An antibody Fv against the lipoprotein LpqH

The starting design is an antibody Fv whose heavy chain (HC) and light chain (LC) sit across several strands and neighbouring loops of LpqH, a lipoprotein from Mycobacteriaceae. All structures and outcomes described here are computed predictions, and none comes from an experiment.

Target sequence: MPPGTAQVTINDHALPETHAVKCVPMGSLTAVTTGDSAVGTNAFVSNESALTAKSVNISNLGGFTGSFADGLQGAAGVTLQGYTYTIRGRAEGFDTDNASLRAVGTFTIKVAC

Starting design: VH: EVQLQQSGAELVKAGASVKLSCPASGLTFSKSIMHWVKQRPEQGLEWIGRIYAESGKTKFDPKFQGKATITADTSSNTAYLQLSSLTSEDTAVYYCAREKFAVLAYWGQGTTLTVSS VL: DIQMTQSSSSFSVSLGDRVTITCKATEDLFNLVAWYQQKPGSAPRLLISGATKLQTGVPSRFSGSGSGKDYTLSITSLQTEDVATYYCQQVLELLITFGGGTKLEIK

Structure prediction before any mutation:
């Protein structure tokens, strides 16, 4: 993938490629952001030992809002190939248009930093 | 302490239906994702399906679509498995389990169902 | 849908042995794998989550490893209480699949 691009899939529905990408190293953590706080994703990955996903927040993408947080809810794994992270897993949250009903959503976030 | 205290053994005639219960305690049931797993004698584990207790949303393995119905009652903190049109293939132990961190962290003791001809 | 295969249905083992149980998936699981122990007459018990994370109360002789499509559960210095059937499970998809199980038998 070209640097500065991302592909996000929510509940098996691939969303359009985006260039709204930020990758910010913070010691052993890297913050990976697509879109913005209203419509997008934010993830933290760690390379302190093995490469691991620490959190993923999904805001109003593919009709879903939810999160994975290591040790709290959901599950996620991450791989890095060249400059491209692939973060995949399950988040807990709700369908954005029906926030009173809890749901589980799957996600795949590919981001070329 | 999370406890899943499943209902007792059942003996039911072929062609009938049965409803198994899984009362839960020591957890926030409305936020639970509850699963049902089948195990025939000397066989492996077969996932039947799950329910998100608050919303009632379910998902089933295709093999159990039309055979199994999963419900939850948040006022009694109980998940249910209903099996219809029983045959000898339905003779098994049925486990309920609670998901945590995407894995089946807590299991009930199982309910033995025997289907007689 | 992800298929999980445990190539050995049973192992004949001796006390004190190191035992390795394998599980292969049809797709990359990103370490989203769990291992369960089931003793005869009992419900399954979660041993390992995230491919490598031992659950509370699980003896340190158990360990998990693997990546991609291939995962293992290892038991060092096998004890009598480890006689059981072991199942792997993928947790990547919302449709849960278990491996077929691997039964450990003494002698």
């Amino acid at each position: 993938m070209p640097p500065g691009t991302a592909q996000v899939t929510i509940n098996d529905h691939a969303l359009p490629e985006t260039h709204a990408v930020k990758c910010v190293p913070m010691g052993s953590l890297t913050a990976v952001t697509t879109g913005d706080s209203a419509v997008g994703t934010n993830a933290f990955v760690s390379n302190e030992s093995a490469l691991t996903a620490k959190s993923v927040n999904i805001s109003n993408l593919g009709g879903f809002t939810g999160s994975f947080a290591d040790g709290l809810q959901g599950a996620a794994g991450v791989t890095l190939q060249g400059y491209t992270y692939t973060i995949r897993g399950r988040a807990e949250g709700f369908d954005t248009d029906n926030a009173s009903l809890r749901a589980v959503g799957t996600f795949t976030i590919k981001v070329a930093c | 302490e999370v406890q899943l205290q499943q209902s007792g053994a059942e003996l039911v005639k072929a062609g009938a239906s049965v409803k198994l219960s899984c009362p839960a305690s020591g957890l926030t049931f409305s936020k639970s994702i509850m699963h049902w797993v089948k195990q025939r004698p000397e066989q492996g584990l077969e996932w039947i399906g799950r329910i998100y207790a608050e919303s009632g949303k379910t998902k089933f393995d295709p093999k159990f679509q039309g055979k199994a119905t999963i419900t939850a009652d948040t006022s009694s903190n109980t998940a249910y498995l209903q099996l219809s049109s029983l045959t000898s293939e339905d003779t098994a132990v049925y486990y309920c389990a609670r998901e945590k961190f995407a894995v089946l962290a807590y299991w009930g003791q199982g309910t033995t169902l025997t289907v007689s001809s | 849908d992800i298929q999980m295969t445990q190539s050995s249905s049973s192992f004949s083992v001796s006390l004190g042995d190191r035992v390795t149980i394998t599980c292969k998936a049809t797709e990359d699981l990103f370490n989203l794998v769990a291992w369960y122990q089931q003793k005869p007459g009992s419900a399954p018990r979660l041993l390992i989550s995230g491919a490598t994370k031992l659950q509370t109360g699980v003896p340190s002789r158990f360990s998990g490893s693997g990546s991609g499509k291939d995962y293992t559960l290892s038991i060092t210095s096998l004890q009598t209480e480890d006689v059981a059937t072991y199942y792997c499970q993928q947790v990547l998809e919302l449709l849960i699949t278990f491996g077929g199980g691997t039964k450990l038998e003494i002698k």

Numbering runs sequentially along each chain rather than following an antibody scheme. In CDR-H2, HC Y52 lies against target R102, A103 and V104, HC S55 touches target L101, and HC K57 forms a salt bridge with target D95. In CDR-H3, HC E99 pairs with target R90, and HC F101 rests on target G71 and L72.

LC F30 covers target G77, T79, T86 and R88, LC L32 meets target A75 and A76, and LC K53 pairs with target D70. In CDR-L3, LC L92 lies along target R88, and LC L94 against target V104 and T106. Each step changes the running best, initially this design, and is compared with it.

Step 1 is HC E99D, and its modelled interface is likely worse than that of the running best. The glutamate in CDR-H3 forms a salt bridge with target R90, despite lying near the like-charged target E92. With aspartate, the complex cannot be placed reliably. The charge is the same, so the shorter reach is a plausible cause.

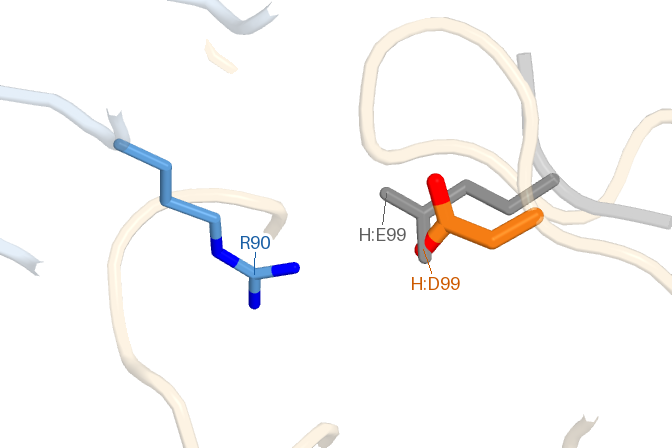
HC E99D beside target R90, with the old side chain in gray, the new one in orange and the target in blue. Here and below, any dashes link polar atoms that lie close in one sampled model; the discussion ignores those that don't recur across predictions.

Step 2 is HC S55N, a variant likely to bind about as well as the running best. Serine rests against target L101, whereas asparagine hydrogen-bonds to the backbone of target R102. One small contact appears to be traded for another, and the change is not kept.

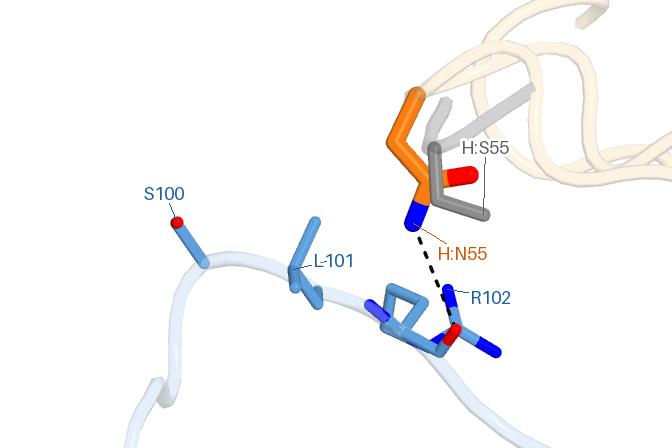
HC S55N with target S100, L101 and R102.

In step 3, HC A102P, predicted binding deteriorates. This CDR-H3 alanine only grazes target G74, A75 and R90, yet the proline variant has no dependable modelled position on the target. Proline restricts the backbone and removes its amide hydrogen, which may distort the loop carrying HC E99 and F101.

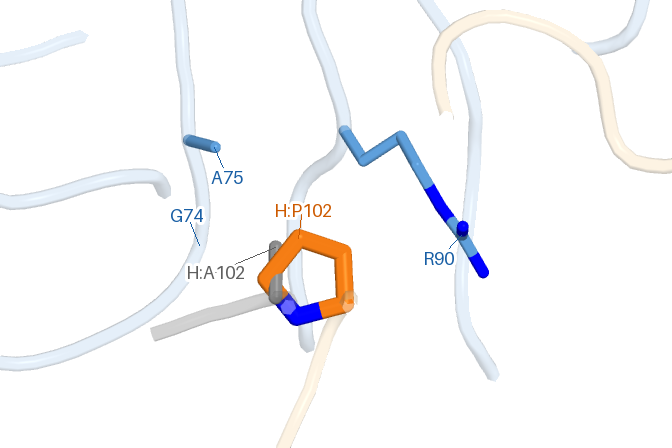
HC A102P with target G74, A75 and R90.

Step 4, HC I33F, gives a predicted interface that is likely poorer than the running best's. The isoleucine in CDR-H1 makes only slight contact with target V104, and with phenylalanine no trustworthy arrangement of the complex emerges. There may be too little room here for an aromatic ring.

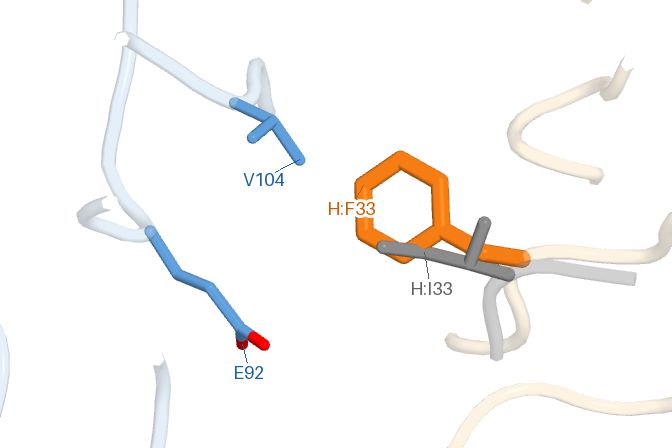
HC I33F with target E92 and V104.

Step 5 is LC E27Q, which is expected to bind much as the running best does. The CDR-L1 glutamate just brushes target R88, and glutamine forms a hydrogen bond to it. That bond may merely offset the loss of a negative charge near an arginine. LC E27 stays.

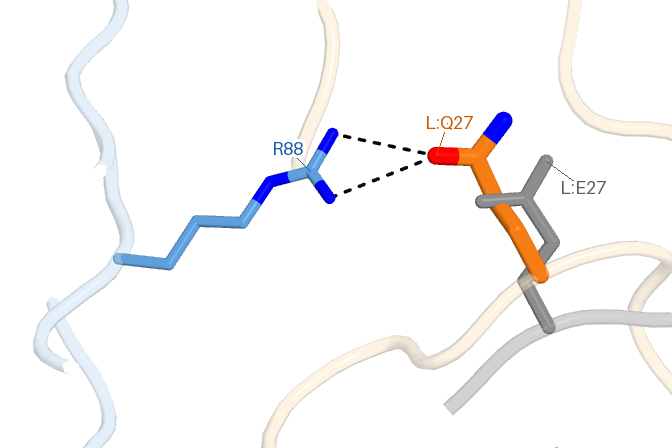
LC E27Q beside target R88.

With HC Y52E in step 6, predicted binding improves greatly. Tyrosine lies across target R102, A103 and V104, while glutamate keeps contact with V104 and hydrogen-bonds to its backbone. Nearby, HC E54 now rests on target L101 and bonds to the backbone of target R102, and HC E99 is no longer close to target E92. HC S55 loses its packing on target L101, as does LC L94 on target V104. The slimmer, acidic side chain seems to let CDR-H2 settle against the exposed backbone of this arginine-bearing stretch. This variant becomes the running best.

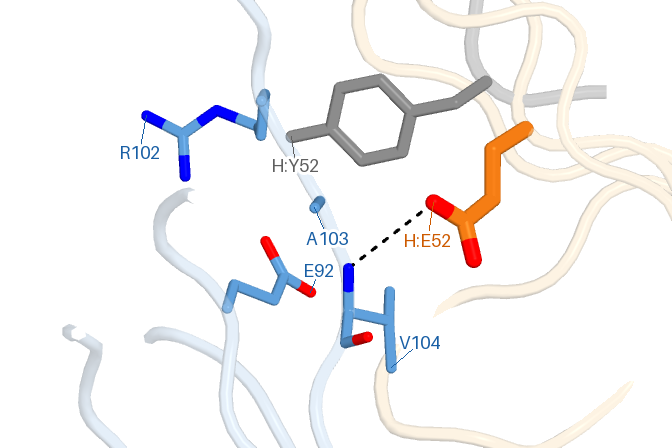
HC Y52E with target E92, R102, A103 and V104.

Step 7 returns to HC S55N, and the modelled interface is likely better than that of the running best. Serine now only skims target L101 and R102. Asparagine both packs against L101 and bonds to the backbone of R102, although HC E54 gives up its own bond there. Unlike in step 2, serine has little contact to lose, which may explain why the same change pays off alongside HC E52. It is carried forward.

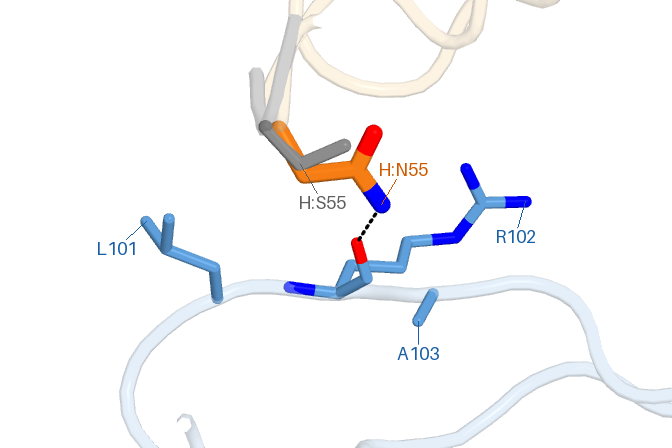
HC S55N with target L101, R102 and A103.

Step 8 is HC V103A, a variant predicted to bind more tightly than the running best. Neither valine nor alanine at this CDR-H3 position makes lasting contact with the target, so the contacts do not explain the gain. An indirect effect on the shape of the loop is possible. The change is kept.

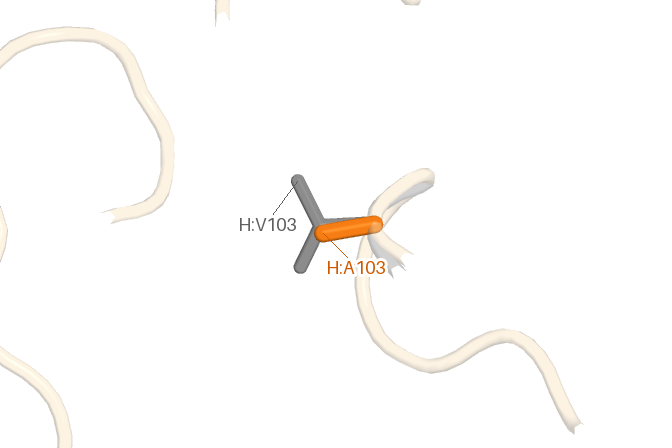
HC V103A, with no target residue near enough to be drawn.

For step 9, HC N55P, computed binding weakens. Asparagine's packing on target L101 and its bond to the backbone of target R102 give way to glancing contacts. HC E52 also loses its backbone bond to target V104, HC I33 its packing on that valine, and HC E54 its packing on target L101. Proline cannot donate a hydrogen bond and probably reshapes CDR-H2 as well. HC N55 stays.

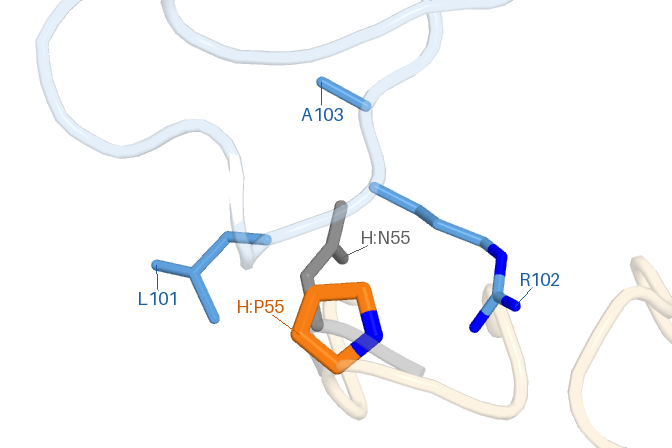
HC N55P with target L101, R102 and A103.

Step 10, LC L94T, yields a predicted interface that is likely far worse than the running best's. Leucine sits against target T106, while threonine hardly reaches T106 or R90. A hydrogen bond from the backbone of LC L92 to target R90 also disappears. The smaller, more polar side chain probably leaves this patch of strands poorly covered, and it is not adopted.

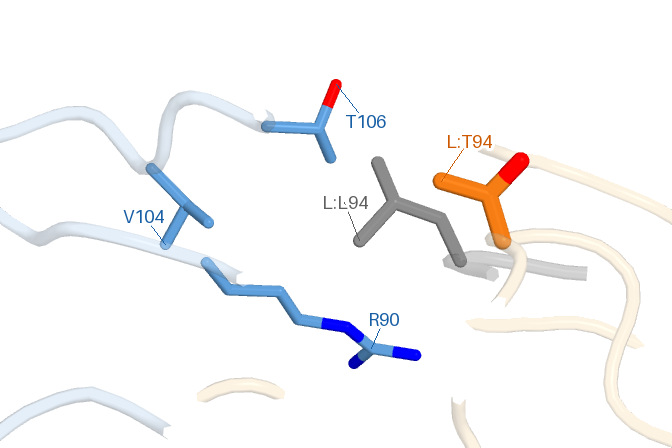
LC L94T with target R90, V104 and T106.

Step 11 is LC L94D, which is expected to bind far more weakly than the running best. Aspartate gains a salt bridge with target R90, but the packing on target T106 is gone, along with the bond from the LC E93 backbone to R90. Both polar replacements fare badly, suggesting that this position needs nonpolar bulk more than an ion pair. Leucine remains.

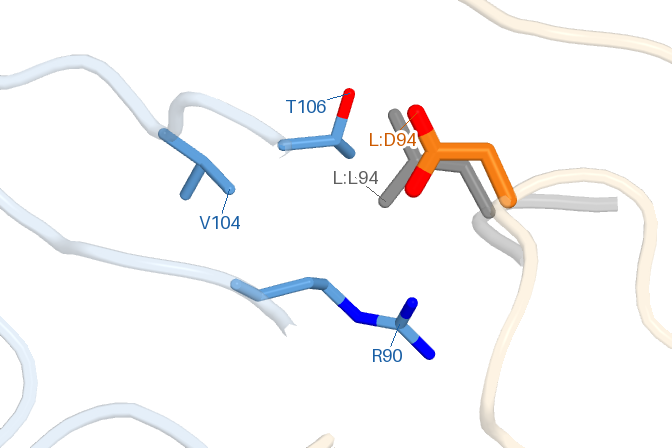
LC L94D with target R90, V104 and T106.

In step 12, HC E52Q, predicted binding falls sharply. Glutamine packs on target V104 and bonds to its backbone just as glutamate does, and the only contact lost is between the LC L92 backbone and target R90. The contacts say little about so large a drop. Since the two side chains are nearly the same shape, the negative charge probably matters, perhaps through longer-range attraction to the target's arginines. HC E52 is retained.

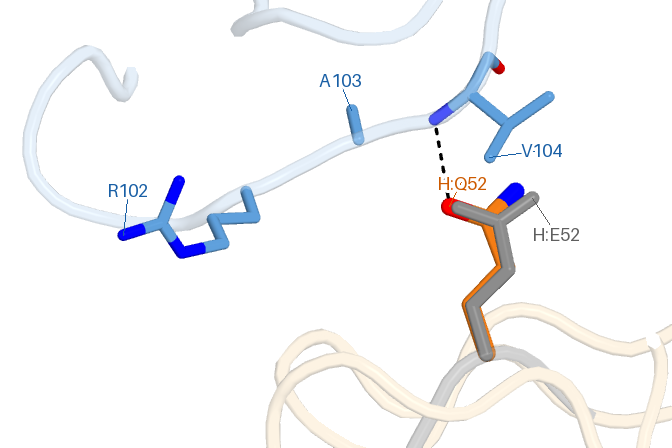
HC E52Q with target R102, A103 and V104.

Step 13, LC E93Q, has a modelled interface likely on a par with that of the running best. Both residues bond to target R90 through their backbone, which does not need a charged side chain. The LC L92 backbone bond to target R90 is lost again at no evident cost, so that loss alone is unlikely to explain steps 10 and 12. The running best is unchanged.

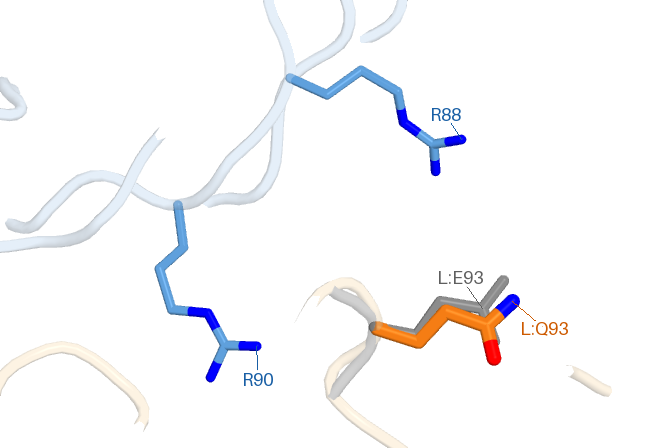
LC E93Q with target R88 and R90.

Step 14 combines HC R50N, HC E52D and LC E93Y, and the variant is predicted to bind much less tightly than the running best. HC N50 removes a positive charge near target R90 but makes no stable contact itself. HC D52 trades the contacts with target V104 for a salt bridge to target R102. LC Y93 keeps the backbone bond to target R90 and adds a hydrogen bond to target R88.

HC E54 moves from target L101 to pack and pair with target R102, HC K31 swaps packing on that arginine for a backbone bond, and HC I33 leaves target V104. The new polar contacts may not make up for the lost hold on target L101 and V104, but no single change can be blamed. None is kept.

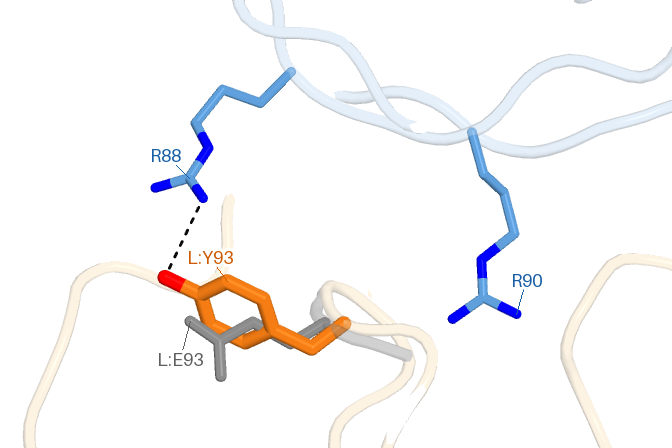
LC E93Y, one of this step's changes, with target R88 and R90.

Step 15 combines HC I33T, HC F101L and LC V91T, and predicted binding improves on the running best. HC T33 replaces packing on target V104 with a hydrogen bond to target R102. HC L101 covers target G71, L72 and Q73 as phenylalanine does, and LC T91 keeps valine's backbone bond to target R90. HC K31 gains a backbone bond to target R102 and LC L94 packs against target R90, while the LC L92 backbone bond is lost. Closer engagement of the two arginines may account for the gain, though the credit cannot be divided. All three changes are carried forward.

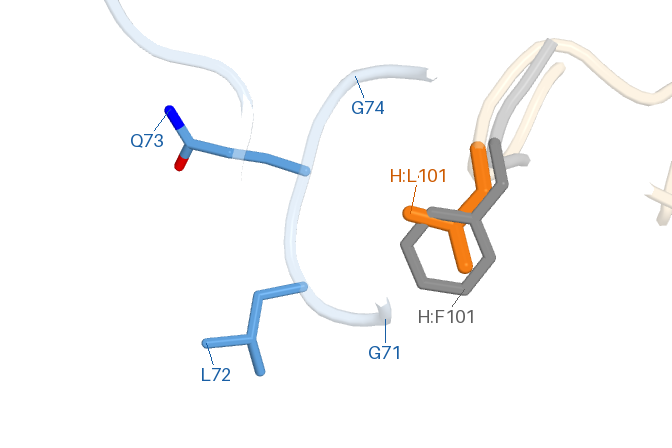
HC F101L, one of this step's changes, with target G71, L72, Q73 and G74.

The best design overall carries HC I33T, Y52E, S55N, F101L and V103A, together with LC V91T. Its interface is modelled with confidence, and it is predicted to bind far better than the starting design.

Final design: VH: EVQLQQSGAELVKAGASVKLSCPASGLTFSKSTMHWVKQRPEQGLEWIGRIEAENGKTKFDPKFQGKATITADTSSNTAYLQLSSLTSEDTAVYYCAREKLAALAYWGQGTTLTVSS VL: DIQMTQSSSSFSVSLGDRVTITCKATEDLFNLVAWYQQKPGSAPRLLISGATKLQTGVPSRFSGSGSGKDYTLSITSLQTEDVATYYCQQTLELLITFGGGTKLEIK

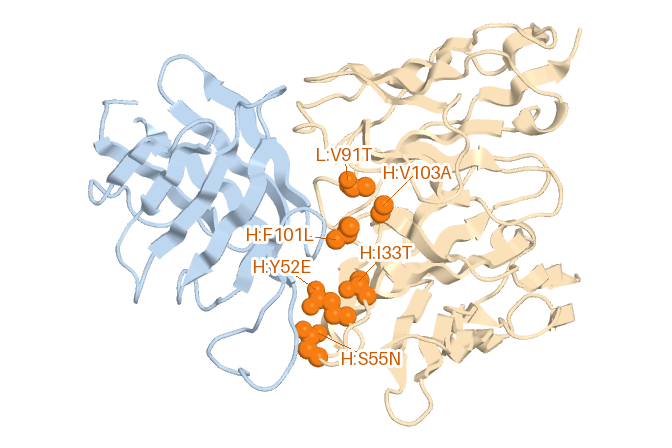
The whole final complex, with the target in pale blue, the binder in pale orange and side chains that differ from the start as orange spheres.

Against this target, the predictions favor a binder that engages the stretch from target L101 to V104 and surrounds target R90. The first calls for glutamate at HC 52, where both length and charge seem to count, supported by asparagine at HC 55. The second calls for the reach of glutamate at HC 99, backbone hydrogen bonds from CDR-L3, and a nonpolar leucine at LC 94 covering target R90 and T106. Alanine is preferred to valine at HC 103, while threonine at HC 33 and LC 91 and leucine at HC 101 are supported only as a set.

The packing by LC F30, L32 and L92 and the salt bridges from HC K57 and LC K53 appear in both the starting and final designs, but are not tested. Glutamine is tolerated at LC 27 and LC 93 without benefit. The predictions argue against proline at HC 55 or HC 102, phenylalanine at HC 33, a shorter acid at HC 99, a neutral amide at HC 52 and small polar residues at LC 94. They also disfavor the variants that gain a salt bridge to a target arginine while giving up established packing.